# A minibinder against a Gordonia effusa DUF3558 protein

The target, a DUF3558 domain-containing protein from Gordonia effusa (possibly one domain of it): MPSSENSQASASLMSRVNPGNDGTTYEPCDALSSEVASSLKVNIGSQEDAAAATGQTARGCRWKLTDNRRWIISQIVGNSTSLSDYKASQADLKWRTDIIANGRTVAISEVNAATCSAHVQSQRSTVSTIAQFGSPQAPPIDEICNRAIAFTKATIDKMPP

The 63-residue starting binder: QDFEDFVRRFGIDDEDDEDNDFVIAFVPESDLDGVVTRLRKRFKNVTVRKFDKGLYNVEAFKQ

Computed backbone of the complex, before any changes:
């Protein structure tokens, strides 16, 4: 059996890029140097494909933090072609006031008590950084949002506008 | 058999003791019911949220 993807060798990269997620050339899975990962307390060795499911329409990677494996940070190129469309489709979430990083709008959504996301438009795509704590007994939501924002700020210069 | 396919498709290893405390996965809509059903066999708390068009974030905790 192929390694859970299609049978073409180049298709491992191609199965991650598909018509649902090809609005930006940004690659979350290439975004972290070891130096940046260390400054974010991200365990670079924990990097894994966040979009491993066959037929997945998103692409990206996820990481654990170095001192607490319950912290998961994912960065995903999703299916929404604009940030405004994404926010409209998720209007039921708690949206914070946008912040500006390097002249770019960063929209922030509190998804639940253990999950906060930061979103940036890159070309015709939305890049989402999702910080999650893997327990119902989570740290304060501000701490979770701060991790999503910090990861976003550290990678935003690689996201084509 | 079904769980074996689930592990392969979503990168979840039921023999990985560090990752078996919880699962966080992005799941296409077409797979959602099957994924939730399989997770409920191993996890007490399974929640689902729409993340993007046709795409869901699924969270599962043992307790």
């Amino acid at each position: 059996m192929p390694s859970s993807e299609n049978s073409q060798a180049s298709a491992s990269l191609m199965s991650r890029v598909n018509p649902g997620n090809d609005g930006t050339t940004y690659e979350p899975c290439d975004a972290l140097s070891s130096e940046v990962a260390s400054s974010l307390k991200v365990n670079i060795g924990s990097q894994e494909d966040a979009a491993a499911a066959t037929g997945q329409t998103a692409r990206g990677c996820r990481w654990k933090l170095t001192d607490n494996r319950r912290w998961i940070i994912s960065q995903i190129v999703g299916n929404s072609t604009s940030l405004s469309d994404y926010k409209a489709s998720q209007a039921d979430l708690k949206w914070r006031t946008d912040i500006i990083a390097n002249g770019r709008t960063v929209a922030i959504s509190e998804v639940n008590a253990a999950t906060c996301s930061a979103h940036v438009q890159s070309q015709r795509s939305t890049v989402s950084t999702i910080a999650q704590f893997g327990s119902p007994q989570a740290p304060p939501i501000d701490e979770i949002c701060n991790r999503a924002i910090a990861f976003t700020k550290a990678t935003i210069d690689k996201m084509p506008p | 058999q079904d769980f074996e396919d689930f592990v392969r498709r979503f990168g979840i290893d039921d023999e990985d003791d560090e990752d078996n405390d919880f699962v966080i996965a992005f799941v296409p809509e077409s797979d959602l019911d099957g994924v939730v059903t399989r997770l409920r066999k191993r996890f007490k708390n399974v929640t689902v949220r729409k993340f993007d068009k046709g795409l869901y974030n699924v969270e599962a905790f043992k307790q």

The site is a sheet surface carrying the target's Ile72, Ile76, Ile130 and Gln132. Around it lie the Glu48–Ala58 loop, the basic pair Arg69 and Arg70, the Gly134–Pro136 loop, and a helix bearing Tyr86 and Gln90. The binder engages it mainly through three strands, helped by its first helix and loops.

All structures and effects here are computational predictions, judged at the interface, with nothing measured. Each mutant is compared with the baseline, the best design up to that point.

## The second strand and the first helix

D21E+R49K+D52A is predicted to diminish binding sharply, and the mutant cannot be placed reliably on the target. In the baseline, the binder's Asp21 pairs with target Arg69 and Arg70, its Arg49 hydrogen-bonds to target Gln90, and its Asp52 to target Asn79 and Ser80. Alanine removes a hydrogen-bonding side chain while the other replacements conserve charge, so D52A is a plausible but unproven culprit.

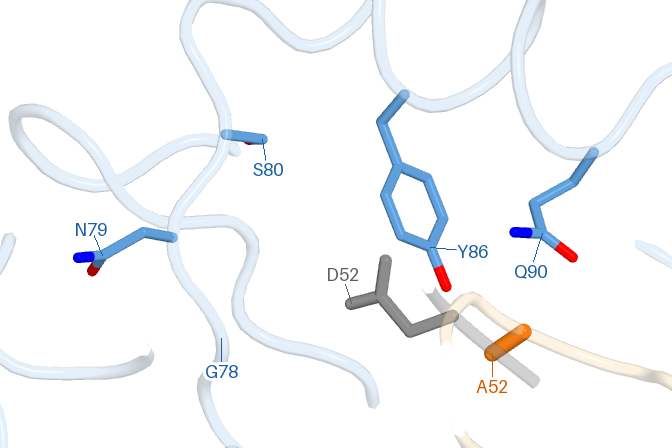
D52A beside target Asn79, Ser80 and Tyr86, with the old side chain gray, the new one orange and target residues blue. Dashes in these pictures mark polar contacts in a single prediction; a bond that most other predictions lack is treated as absent in the text.

D17G+K53P+Y56F ranks worse. Binder positions 17 and 56 make no lasting target contact before or after. The backbone of binder Lys53 hydrogen-bonds to target Asn79, whereas proline, which has no amide hydrogen and restricts the backbone, only grazes target Thr57 and Ser80. Binder Phe26 also loses its backbone bond to target Gln56.

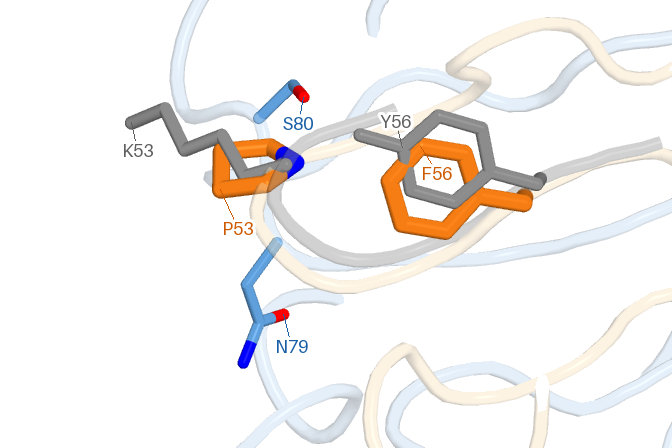
K53P and Y56F, shown with target Asn79 and Ser80.

F10R is computed to be unfavorable. In the first helix, binder Phe10 rests against target Ala53; arginine instead hydrogen-bonds to the backbone of target Ala50 and approaches the like charge of target Arg62. The binder shifts, and its Asp21 and Phe22 lose hold of target Arg70. New contacts elsewhere apparently fail to compensate.

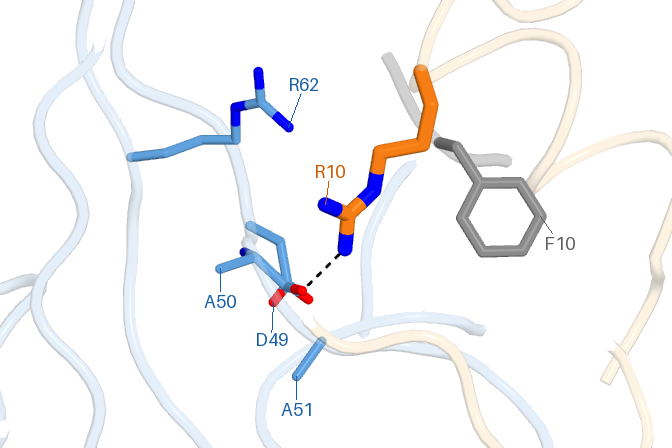
F10R near target Asp49, Ala50 and Arg62, with the old binder laid onto the new pose.

With F10R+F51L+K53E, computed binding goes up, and this mutant becomes the baseline. Binder Arg10 still lies near target Arg62, but now forms a salt bridge with target Glu48 and a hydrogen bond to the backbone of target Asp49, which may offset the repulsion. Binder Leu51 gives up the phenylalanine's packing against target Ile76, Ser128 and Ile130. Positions 51 and 53 keep their backbone bonds to target Tyr86 and Asn79. Since F10R alone ranks worse, the gain depends on one or both accompanying replacements.

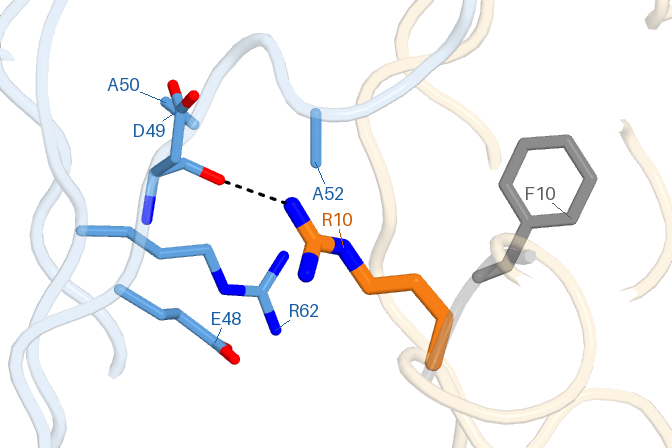
F10R near target Glu48, Asp49 and Arg62, with the old binder laid onto the new pose.

## The central strands and the flanking target loops

F61E ranks far worse, with no dependable bound arrangement. Binder Phe61, on the third strand, lies against target Gly134, Ser135 and Pro136. Glycine and proline offer exposed surfaces that suit a flat ring, whereas glutamate probably covers them poorly and brings a charge that prefers water.

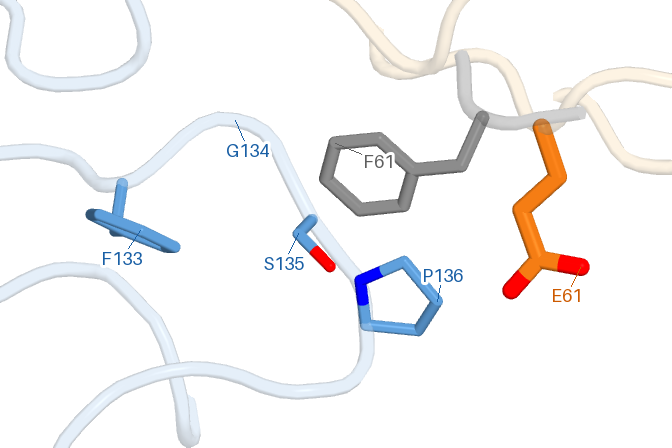
F61E by target Gly134, Ser135 and Pro136, with the mutant laid onto the earlier design's pose.

Computed binding goes down steeply with F22Q+V27H. On the first strand, binder Phe22 touches target Arg70 and Gly134, while glutamine retains only Gly134. Binder position 27 stays marginal to the interface. Binder Arg10 also loses its bonds to target Glu48 and Asp49, so the damage seems to spread beyond the missing ring.

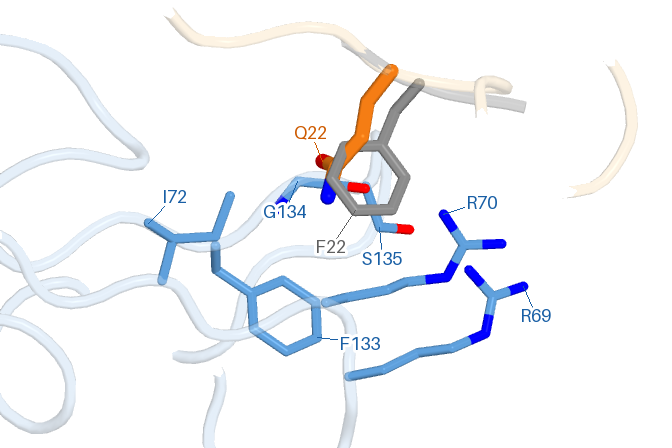
F22Q with target Arg70, Ile72 and Gly134.

R9N+R10Y+I24Q is computed to be highly unfavorable, leaving the binder's position uncertain. Binder Arg9 only brushes target Ala52, but tyrosine cannot reproduce the salt bridge from binder Arg10 to target Glu48. Glutamine also puts a polar group where binder Ile24 fits against target Gln132, and isoleucine is the better strand former. The contributions cannot be separated.

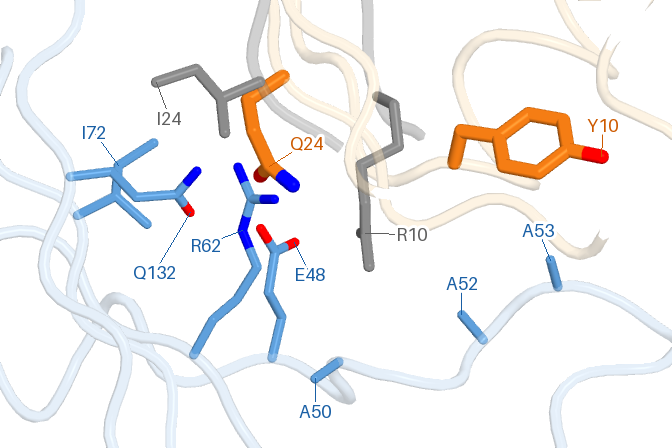
R10Y and I24Q near target Glu48, Arg62 and Gln132, with the mutant laid onto the earlier design's pose.

F6L leaves predicted binding about the same and is not kept. In this baseline, binder Phe6 has no consistent target contact. Leucine reaches target Ala53, and binder Asp2 gains a hydrogen bond to target Thr54, a reminder that extra contacts need not improve a design.

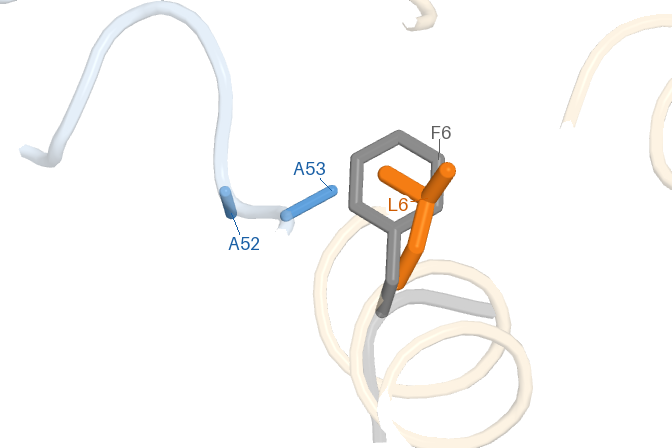
F6L next to target Ala52 and Ala53.

E53Q+F61M is predicted to diminish binding greatly. The backbone bond at binder position 53 switches from target Asn79 to Thr57. Binder Met61 still touches target Gly134 and Ser135 but misses Pro136. A flexible hydrophobic chain may be a poor substitute for the ring, although the rearranged loop could matter as much.

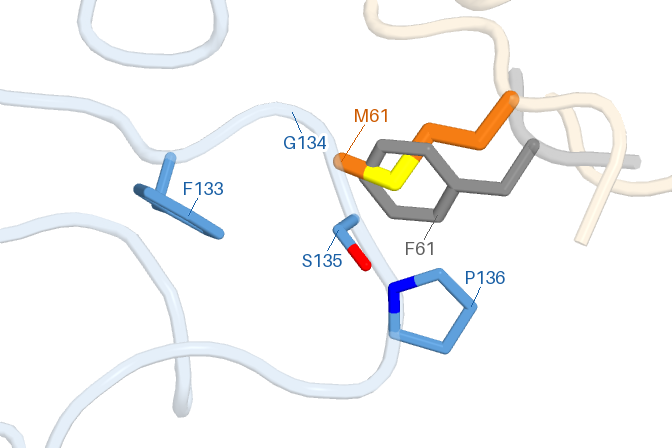
F61M against the target loop from Phe133 to Pro136.

I24Y+K50W ranks much worse. Binder Tyr24 keeps the backbone bond to target Arg62 and adds contact with target Ile72, while binder Trp50 leans on target Ser89 and Gln90, where lysine only skims Gln90. However, binder Asp21 loses target Arg69, and binder Asn57 loses its hydrogen bond to target Gln132. The added bulk may displace these polar partners.

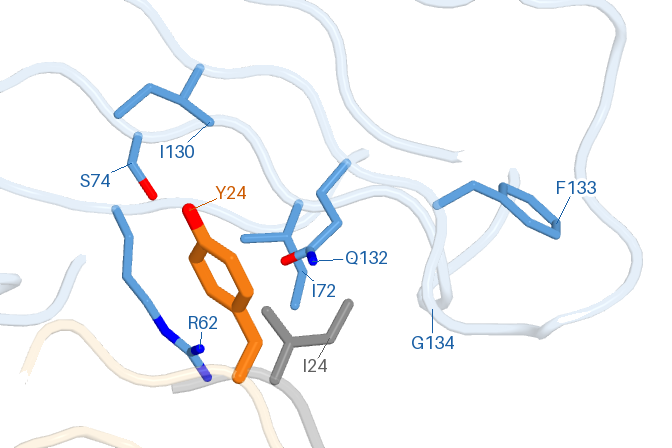
I24Y among target Arg62, Ile72 and Gln132.

For A25Q+P28Q+N57T, computed binding goes down heavily, and no trustworthy complex emerges. In the baseline, binder Ala25 just reaches target Arg62, binder Pro28 nestles against target Ala53 and Gln56, and binder Asn57 hydrogen-bonds to target Gln132. Glutamine lacks proline's compact rigidity and threonine may be too short for that bond, but these remain guesses.

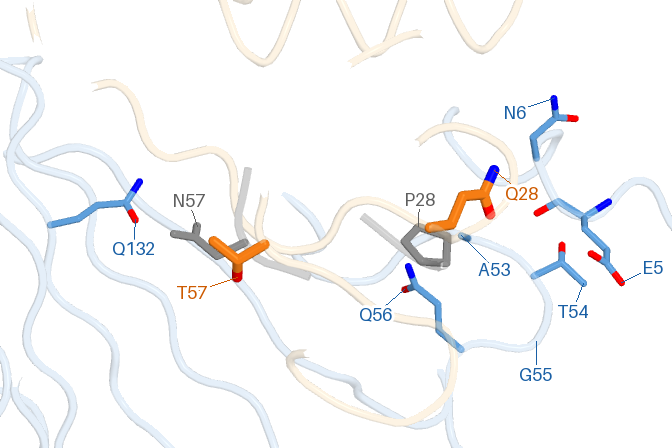
P28Q and N57T with target Ala53, Gln56 and Gln132.

## The rim of the interface

R49N+E59M is predicted to boost binding and becomes the baseline. Binder Arg49 engages target Gln90, Asp92 and Leu93; the shorter asparagine instead sits against target Val111 and hydrogen-bonds to Asn112. Binder Glu59 had bonded to target Asn112 and Thr115, whereas methionine only brushes that area. Binder Lys50 regains a backbone bond to target Gln90. Removing a partly buried charge might help, but neither replacement is tested alone.

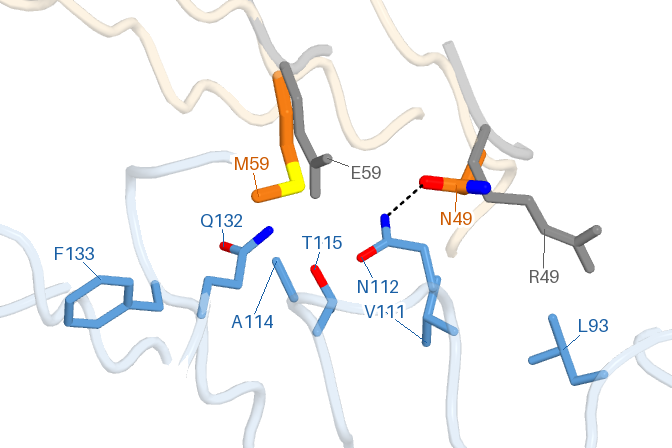
R49N and E59M near target Leu93, Val111, Asn112 and Thr115.

D31E is computed to be favorable and is carried forward. In the second helix, binder Asp31 skims target Ala53 and Thr54, while glutamate makes no persistent contact, and binder Pro28 loses target Ala53. The contacts do not explain the gain, though glutamate generally suits a helix better than aspartate.

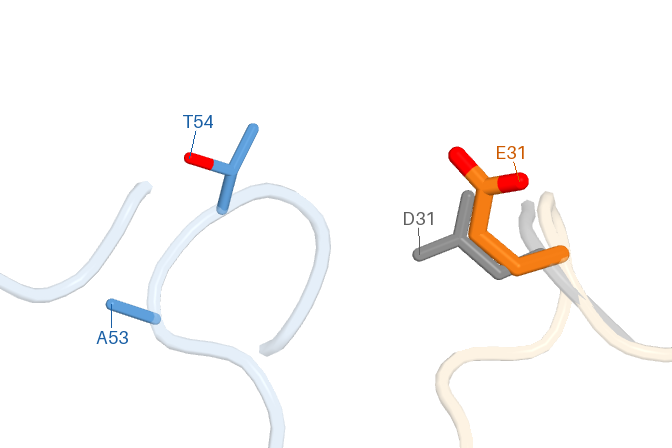
D31E with target Ala53 and Thr54.

D17G+Q63N ranks about level, so the baseline stays. Binder position 17 remains off the interface, and the terminal Asn63 loses glutamine's faint touch on target Pro136. Binder Ile12 and Asp13 pick up contacts with target Arg70 and Arg69 as binder Phe22 and Asp21 lose some, which looks like an even trade.

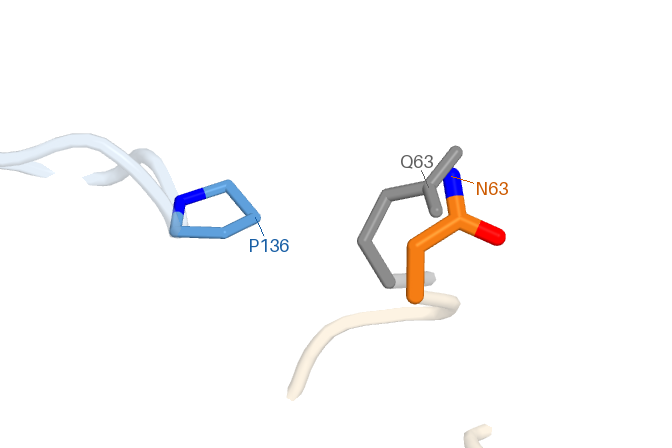
Q63N near target Pro136.

Q63D is predicted to diminish binding strongly. Binder Asp63 only grazes target Arg70 and Pro136, yet the whole binder shifts and its Arg10 loses target Glu48 and Asp49. The added negative charge may draw the binder toward the target's basic patch, where binder Asp19 now pairs with Arg69.

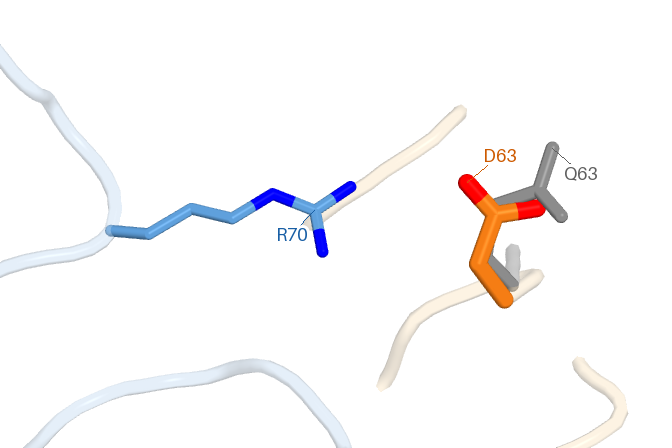
Q63D near target Arg70, with the old binder laid onto the new pose.

## The aromatic contacts

With F6W+D21P+F61Y, computed binding goes down. Binder Phe6 touches target Ala51 and Ala52 in this baseline, but tryptophan does not. Binder Pro21 forfeits the salt bridges to target Arg69 and Arg70, and binder Arg10 again loses its partners. Binder Tyr61 preserves the ring's contacts and adds a hydrogen bond to the backbone of target Phe133, so the fault more likely lies with the other replacements.

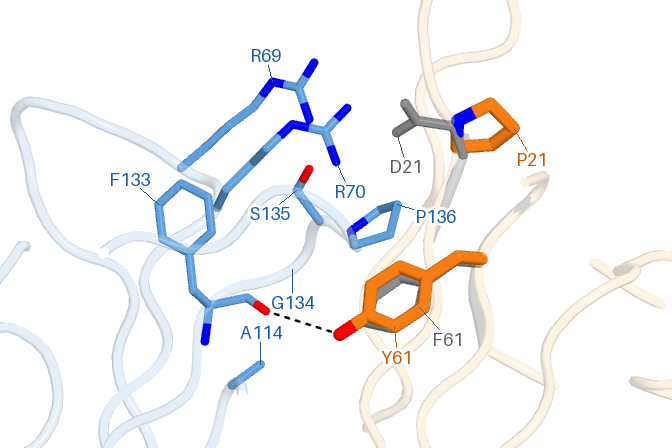
F61Y and D21P with target Arg69, Arg70 and Phe133 to Pro136.

E15D+L51F ranks worse. Binder position 15 stays clear of the target, while Phe51 recovers its packing against target Ile76, Ser128 and Ile130. Meanwhile binder Asn49 loses its hydrogen bond to target Asn112, and binder Asp52 loses contact with target Gly78. The larger ring may unsettle its strand neighbors, though an effect of E15D cannot be excluded.

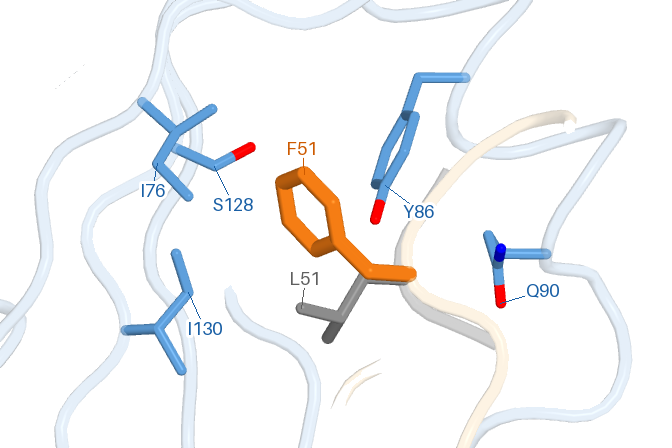
L51F among target Ile76, Tyr86, Ser128 and Ile130.

## What this target wants from a binder

The best design carries F10R+D31E+R49N+F51L+K53E+E59M and ranks far better than the start, with a confidently predicted interface.

Its sequence: QDFEDFVRRRGIDDEDDEDNDFVIAFVPESELDGVVTRLRKRFKNVTVNKLDEGLYNVMAFKQ

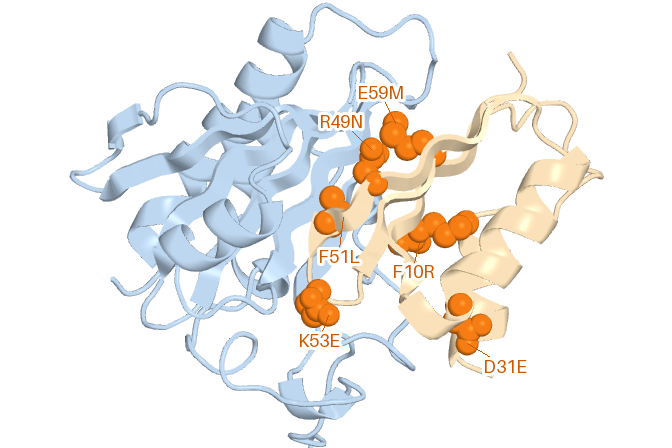
The whole final complex, with the target pale blue, the binder pale orange and side chains that differ from the start as orange spheres.

The predictions favor an aromatic ring at binder position 61, against target Gly134–Pro136. The best design also keeps Phe22 against target Arg70 and Gly134, a compact Ile24 by target Ile72 and Gln132, and Phe26 over target Ser74 and Ile130.

Around this core, they favor well-placed polar groups: binder Arg10 when it can reach target Glu48, Asp21 facing target Arg69 and Arg70, and Asn57 bonded to target Gln132. Binder residues 50 to 53 supply backbone bonds to the target's Gln90, Tyr86 and Asn79. Leu51 with Glu53, and Asn49 with Met59, are supported only in combination, while Glu31 helps on its own without a lasting contact.

The clearest things to avoid in the binder are glutamate at 61 and aspartate at 63. Evidence from combined replacements also argues against proline at 21 or 53, glutamine at 22, alanine at 52, and extra bulk at 24, 50 or 51. Across these models, added packing tends not to pay when it costs the hydrogen bonds and salt bridges already in place.